# A minibinder against a Dyadobacter GLPGLI family protein

The target was a GLPGLI family protein from Dyadobacter. Its site centred on a strand near the C terminus, flanked by loops and a partly hydrophobic patch.

Target sequence: MKLKWLPVLIASLFAVKGFGQSKSVSIPVYKSGDTTLHYKWQRERIARMKMIDPLASNYAFLLRISCENWSVEIKSINFKTISGRQYFFTREVAAQSGNSDRDLLFKVKRISRADALAIYQAFKKDSIKSIPDEQAIRGWPLGADGMSYLIEYKTYSAYTFKTYWEPSSSRHRLKEAAAIDDFVKAIEARLGLGKSFLAFLNTLPPGTYHTGGITVHTNTGKKGKIRK

Starting binder, 77 residues: MDLEKDARRILRELYRRRTSEIVDGYRVFRAAKTVELGGKRLPIRIQIIVDSDDVDDEKHFRAAQELLLERLKRIFA

Folding the sequences together gives this model.
Amino acid sequence: MKLKWLPVLIASLFAVKGFGQSKSVSIPVYKSGDTTLHYKWQRERIARMKMIDPLASNYAFLLRISCENWSVEIKSINFKTISGRQYFFTREVAAQSGNSDRDLLFKVKRISRADALAIYQAFKKDSIKSIPDEQAIRGWPLGADGMSYLIEYKTYSAYTFKTYWEPSSSRHRLKEAAAIDDFVKAIEARLGLGKSFLAFLNTLPPGTYHTGGITVHTNTGKKGKIRK
Amino acid sequence: MDLEKDARRILRELYRRRTSEIVDGYRVFRAAKTVELGGKRLPIRIQIIVDSDDVDDEKHFRAAQELLLERLKRIFA
Repeated sequence: MKLKWLPVLIASLFAVKGFGQSKSVSIPVYKSGDTTLHYKWQRERIARMKMIDPLASNYAFLLRISCENWSVEIKSINFKTISGRQYFFTREVAAQSGNSDRDLLFKVKRISRADALAIYQAFKKDSIKSIPDEQAIRGWPLGADGMSYLIEYKTYSAYTFKTYWEPSSSRHRLKEAAAIDDFVKAIEARLGLGKSFLAFLNTLPPGTYHTGGITVHTNTGKKGKIRK
Repeated sequence: MDLEKDARRILRELYRRRTSEIVDGYRVFRAAKTVELGGKRLPIRIQIIVDSDDVDDEKHFRAAQELLLERLKRIFA
């Protein structure tokens, strides 16, 4: 029985017109029926960084893991070759609230074929596809601080968008949280994502930048010695 | 509910509770508080990383306000 499919089945309303073939689409919604803020933010990032739109692509397989400062995209047109890209992004954080329409600053790097294959194999080995969205996992917490991870998975016949708030905080209580936490940490370690993001951040002009969770990083331009 | 007002109040409380240390050549400020808002208990932790000691730390805490507001909007959407 595929009970994990029932709560989010909105397949034909959203995506399939205009493709020439039907696709099953699974995207979390609020009780209002509106898509989540995470989904809307990811759609904006896809457009602004010219990422592959999984709903409009003909790749046999596309996997994208994203958080607030990086995205890892693995894809194959035919299952014979695998390629990937990694994206690093931030925005400057203003001291006063107002219009939040700030420029997204970003950098793109390729992922080696070996690393792309290893990430794809880890996705399959740990059955990440079968782990439902956090809304469908009893006991998944809601919190203000911490990082959400987004997992998009596209095949010829399906697209799934899933969100997981701070899996590390629940890994000792929820087997799904432990599995997601292990998966994302393995990707971070394999690609050196933390170091690469800091390197990107250090190329930016003086300013205050978002760096994950409720964390800001200020580059003063005065790269002087910290006094005691 | 006025989440902007709540974000400002919470940030002011976090600023008052702040601690700091030097990590890898950066000044790092941290603050944490569990708040009750909209019937929920929310642990909130913030971190401010600065590459110099000659910068006003209150200004940096206020820069985090936008991020806090975005997070509250997600929770109470």

The binder's third strand paired with target I214 to T218, the following loop lay along the target's tail, and the second helix rested against target V93, H210 and I214. All structures and binding outcomes here were computed rather than measured. Each trial was made from, and compared with, the best design so far, called the baseline.

## The strands and the helix beside them

The first trial combined I to M at position 49 with L to M at position 67. On the paired strand, I49 had touched target T215 and H217, while L67 on the helix had met target V93, H210 and I214. Predicted affinity fell sharply. M49 kept its backbone hydrogen bonds but lost its packing, and M67 traded target V93 for T215 and V216. Flexible methionine may have fitted less snugly than a branched side chain at either position.

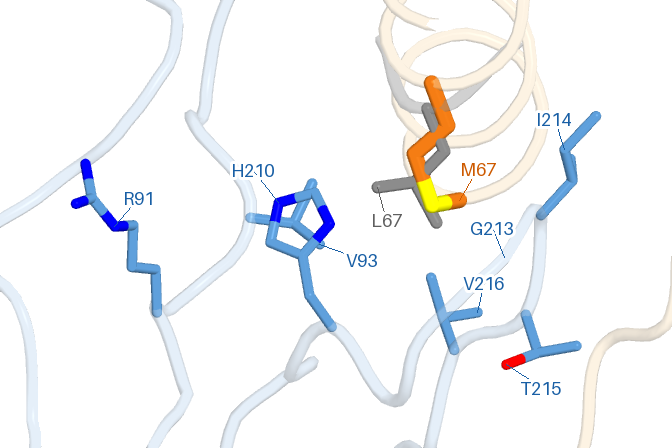
L to M at position 67, with the old side chain gray, the new one orange, and target residues including V93, H210 and I214 blue. Throughout, dashed lines are the polar contacts of just the one model drawn; the discussion ignores those that don't recur across predictions.

Next came Y to F at position 26, where the second strand leaned on target H217. Computed binding was essentially unchanged, and the baseline stayed. Phenylalanine kept that contact, suggesting that the hydroxyl added little.

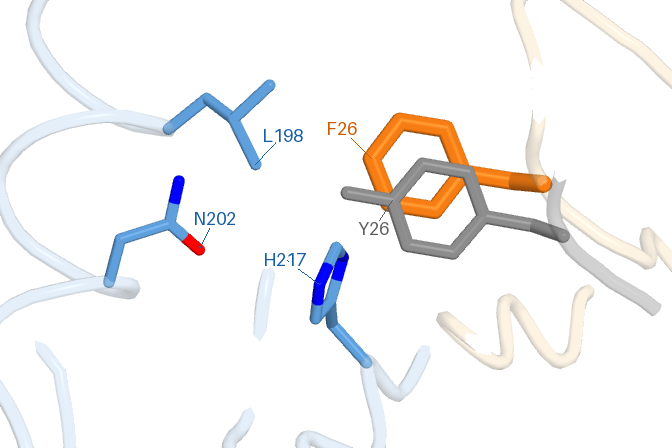
Y to F at position 26, with target L198, N202 and H217.

Trial 3 paired R to K at position 45 with L to Y at position 68. R45 had held target D145 through packing, a salt bridge and a backbone hydrogen bond; L68 had grazed target I214. The modelled interface deteriorated greatly. K45 kept the hydrogen bond but bridged to target E166 instead, and Y68 pressed against target A144 and I214. Either the looser hold on D145 or tyrosine's bulk could have been responsible.

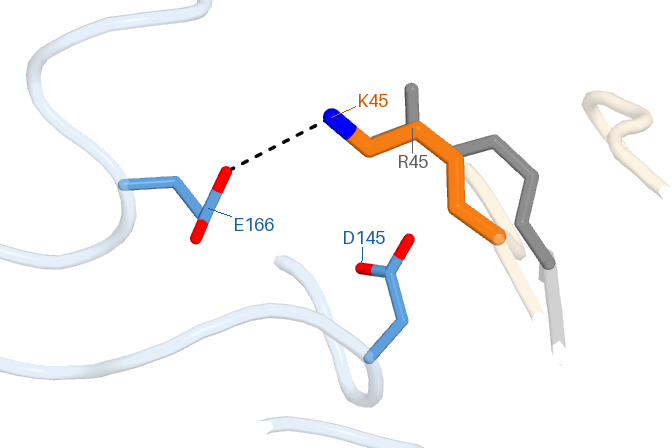
R to K at position 45, with target D145 and E166.

Trial 4 made R to M at position 27 and E to Q at position 70. R27 had brushed target I226 and R227, and E70 had formed a salt bridge with target R91. Predicted affinity held level, and neither replacement was kept. M27 only skimmed target I226 and Q70 had no lasting partner, so the bridge appeared dispensable.

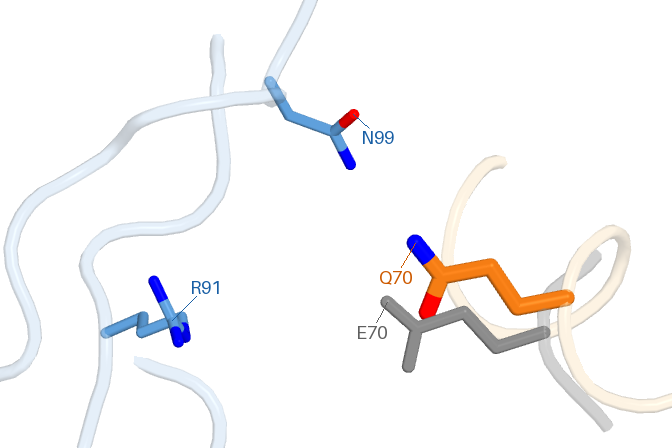
E to Q at position 70, with target R91 and N99.

## The connecting loop and its flanks

In the loop, trial 5 made S to I at position 52, which had rested on target T220. This was predicted to diminish binding severely. Isoleucine found no stable contact, and the neighbouring binder D51 lost its backbone hydrogen bond with target T218. The bulkier, branched residue probably distorted the end of the strand pairing.

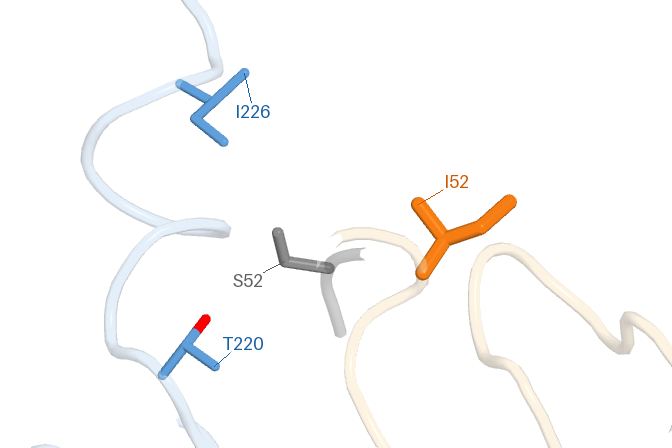
S to I at position 52, with target T220 and I226.

Trial 6 joined R to Y at position 45, the partner of target D145, with V to Y at position 50, which lay against target T218. Computed binding went far down. Y50 still touched T218, but Y45 retained only the backbone hydrogen bond to D145. As with lysine, losing that salt bridge was a plausible cause, though again a second replacement clouded the reading.

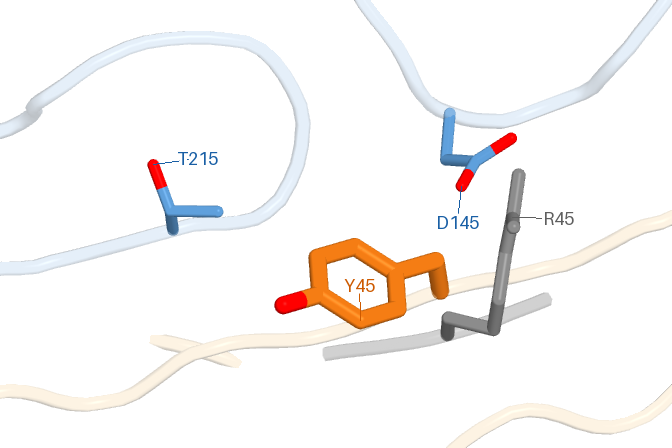
R to Y at position 45, with target D145 and T215.

In trial 7, K to R at position 40 accompanied A to L at position 63. K40 had lightly touched target L142, as A63 had target V93, A94, T208 and V216. The design was expected to bind about as well as the baseline, which stood. R40 remained peripheral, while L63 settled against target A94 and T208. Losses elsewhere, including binder L67's contact with target V93, may have offset that packing.

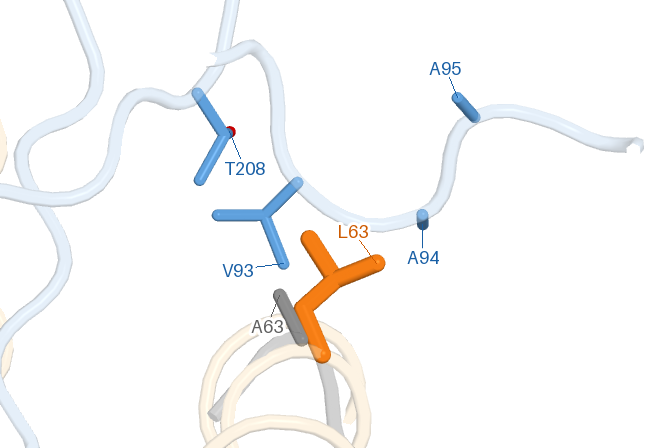
A to L at position 63, with target V93, A94, A95 and T208.

Trial 8 made P to A at position 43 and D to E at position 51. P43 had grazed target A144 and D145, whereas D51 had hydrogen bonded to target T218 and T220 and touched N219. Predicted affinity fell steeply. A43 gained a backbone hydrogen bond with target A144, but E51, though still bonded to T220, lost its links to the target backbone. Glutamate may have been too long for this turn.

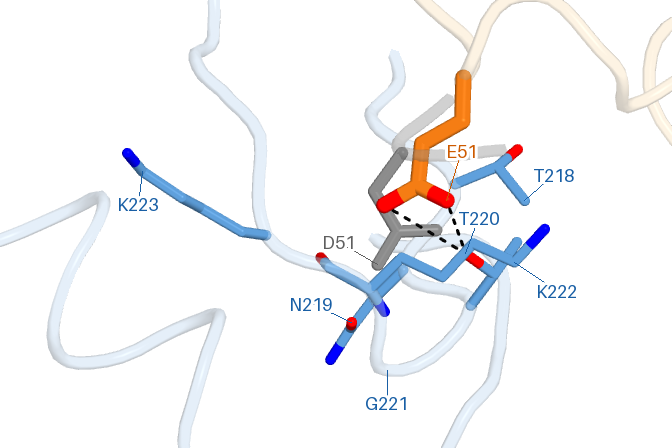
D to E at position 51, with target T218 through K223.

## The helix face over the hydrophobic patch

Trial 9 introduced L to D at position 67 and L to G at position 68. The first leucine had covered target V93, H210 and I214, and the second had just reached I214. The result was expected to be a much weaker binder, and it could not be placed reliably on the target. Burying a charge and loosening the helix with glycine were both plausible costs.

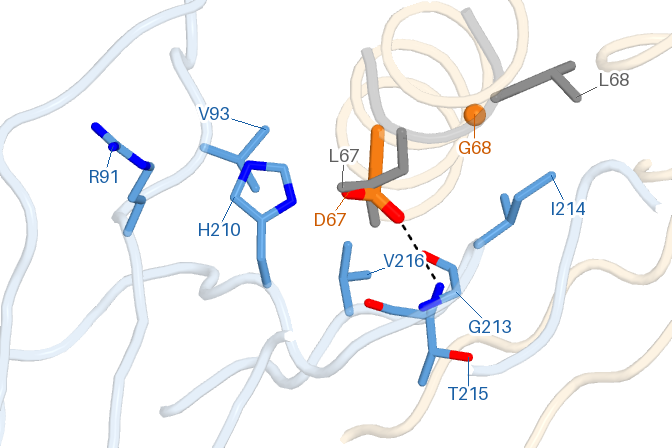
L to D at position 67 and L to G at position 68, with target V93, H210 and I214.

Trial 10 made a single replacement over the same patch, L to W at position 67. Computed binding dropped heavily, and no dependable bound arrangement emerged. Tryptophan was probably too large, which suggested that hydrophobicity alone was insufficient.

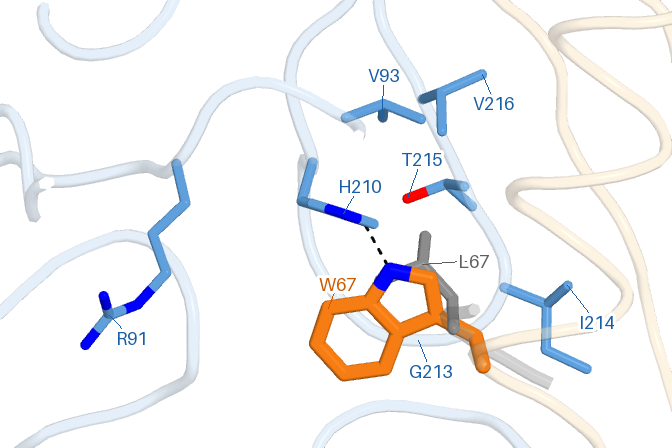
L to W at position 67, with target V93, H210 and I214.

Trial 11 coupled V to F at position 55, which had skimmed target T220, with L to F at position 67 on the patch. The modelled interface deteriorated markedly. F55 made only glancing contacts, while F67 lay on target G213 and I214, having left V93 and H210. Binder R71 lost its hold on G213 and I214, so the ring may have displaced it.

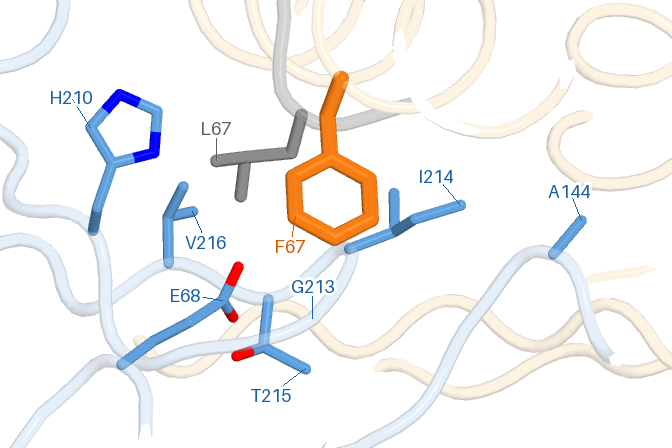
L to F at position 67, with target A144, H210, G213 and I214.

Trial 12 combined I to K at position 44, previously in light contact with target A144, D145 and I214, and L to N at position 67, the leucine covering the patch. Predicted affinity fell far below the baseline's. No trustworthy placement was available to inspect, but polar asparagine probably suited the patch poorly, and the lysine may have added to the cost.

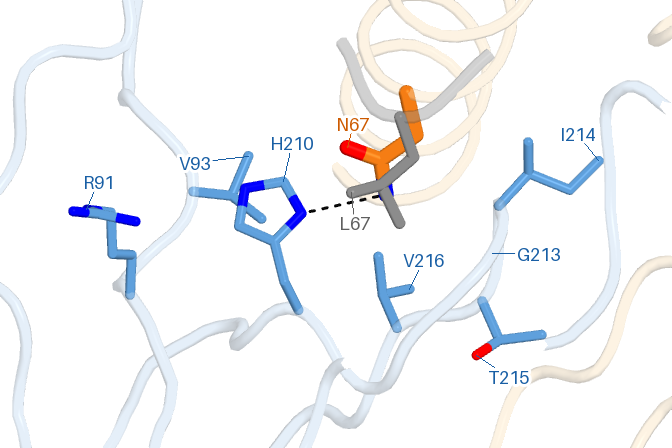
L to N at position 67, with target V93, H210 and I214.

Trial 13 made R to K at position 62 and E to I at position 66. R62 had lacked a steady partner, and E66 had formed a salt bridge with target R102. Computed binding went up, and this design became the baseline. K62 stayed free, while I66 settled onto target V93 and A94; binder R27 and D53 also gained hydrogen bonds to the target's tail. Broader hydrophobic cover probably outweighed the lost bridge, although neither replacement was tested alone.

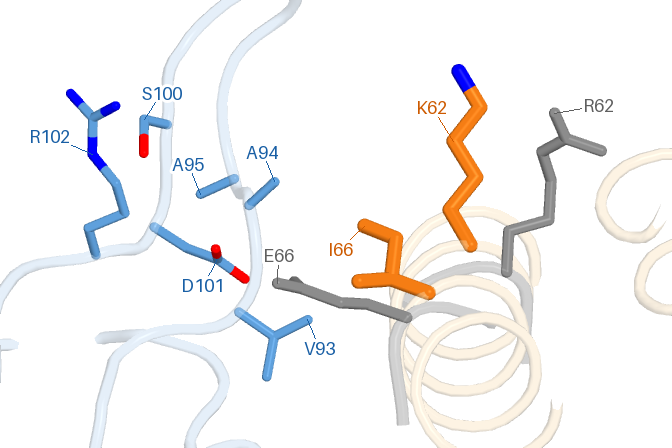
E to I at position 66 and R to K at position 62, with target V93, A94 and R102.

On that background, trial 14 made only L to F at position 67, where leucine now touched target H210, I214 and V216. It was predicted to diminish binding greatly. The ring kept those partners and added target R91 and V93, but binder I66 lost V93 and binder R71 lost I214. Phenylalanine seemed to gain contacts by crowding out its neighbours.

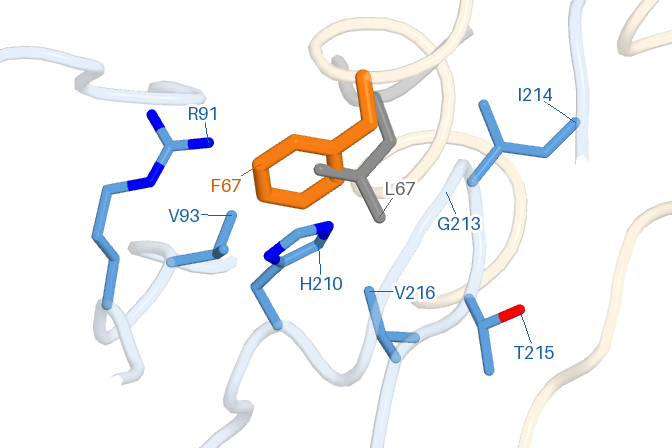
L to F at position 67, with target R91, V93, H210, I214 and V216.

Trial 15 made Q to L at position 65, a helix residue with no consistent target contact. Predicted affinity rose, and the replacement joined the baseline. Leucine made no steady contact either, so the cause was not evident. Binder K62 now reached target A94, and binder S52 and D54 regained target T220 and K222, respectively; perhaps leucine acted indirectly by steadying the helix.

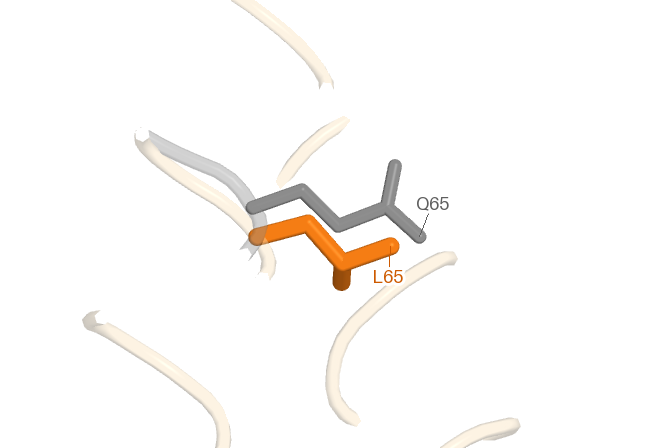
Q to L at position 65, with no target residue close enough to be drawn.

## Along the helix, paired strand and loop

Trial 16 paired L to F at position 42, which sat on target L142, with R to N at position 74, which touched target L37 and formed a salt bridge with target E68. Computed binding went down. F42 added target A144, and N74 kept L37 and hydrogen bonded to target Y30, but the bridge was gone. That loss, or the loosening of contacts around the binder's loop, may have outweighed the gains.

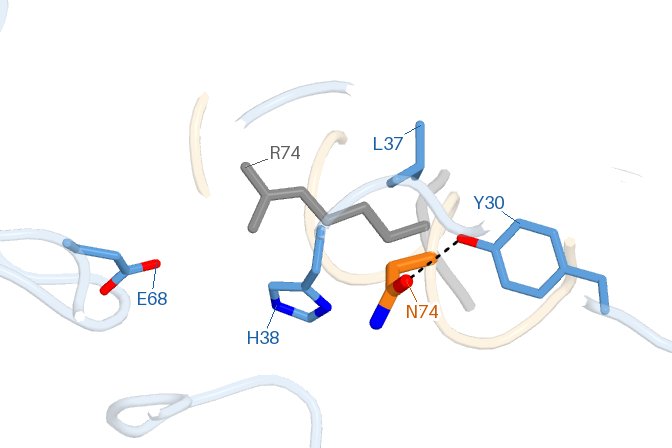
R to N at position 74, with target Y30, L37, H38 and E68.

Trial 17 made D to A at position 51, which had gripped target T218 to T220, and E to D at position 70, the partner of target R91. The modelled interface deteriorated severely. A51 merely brushed the target, and D70 had no steady contact. Since losing the R91 bridge had been tolerated in trial 4, the missing hydrogen bonds at position 51 were the likelier cause.

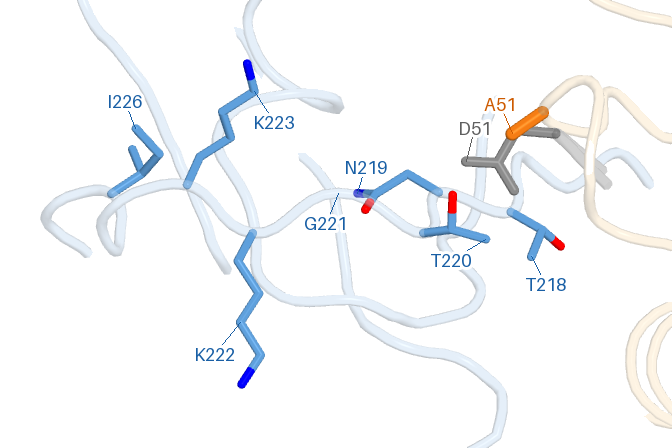
D to A at position 51, with target T218, N219 and T220.

Trial 18 combined Q to D at position 47 with L to F at position 67. Q47 had paired with the backbone of target I214 and V216 and touched T215, while L67 had covered target V93, H210 and I214. The design was expected to be a far weaker binder, and its position on the target was uncertain. Phenylalanine had already been costly alone, and aspartate, a poor strand former, may also have weakened the pairing.

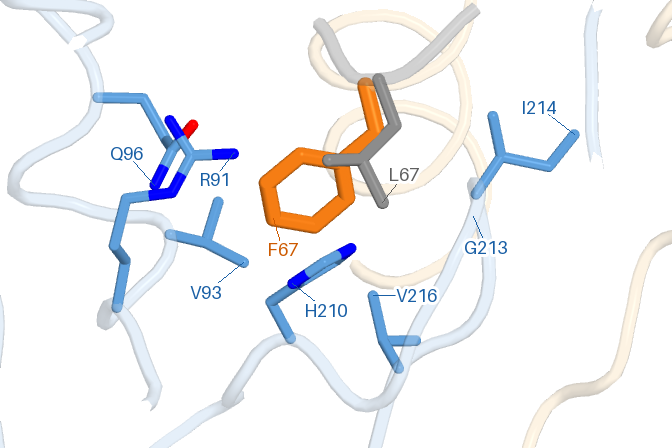
L to F at position 67, with target V93, Q96, H210 and I214.

## The whole interface

The best design came from trial 15, carrying R to K at position 62, Q to L at position 65 and E to I at position 66. Its interface was modelled with confidence, and its predicted binding was far stronger than the starting design's.

Final binder: MDLEKDARRILRELYRRRTSEIVDGYRVFRAAKTVELGGKRLPIRIQIIVDSDDVDDEKHFKAALILLLERLKRIFA

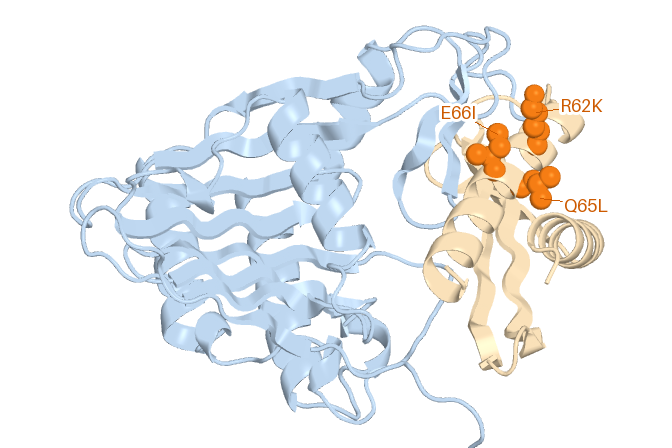
The final complex, with the target pale blue, the binder pale orange and the side chains that differ from the start as orange spheres.

The predictions favored a binder strand paired with target I214 to T218 through Q47 and I49, followed by a short hydrogen-bonding aspartate at position 51 and a small serine at 52. They also appeared to favor arginines at binder positions 45 and 74, facing target D145 and E68. Of these positions, only 52 was tested alone.

On the helix, the clearest preference was for leucine at position 67, over target V93, H210 and I214. Aromatic rings there sharply lowered predicted affinity on their own, and paired replacements involving methionine, aspartate or asparagine did so too. The predictions favored adding aliphatic side chains nearby, with isoleucine at 66 (tested alongside lysine at 62) covering target V93 and A94, and leucine at 65 outside the direct contact. They disfavored crowding the patch, placing polar groups on it, or disturbing the loop at the end of the paired strand.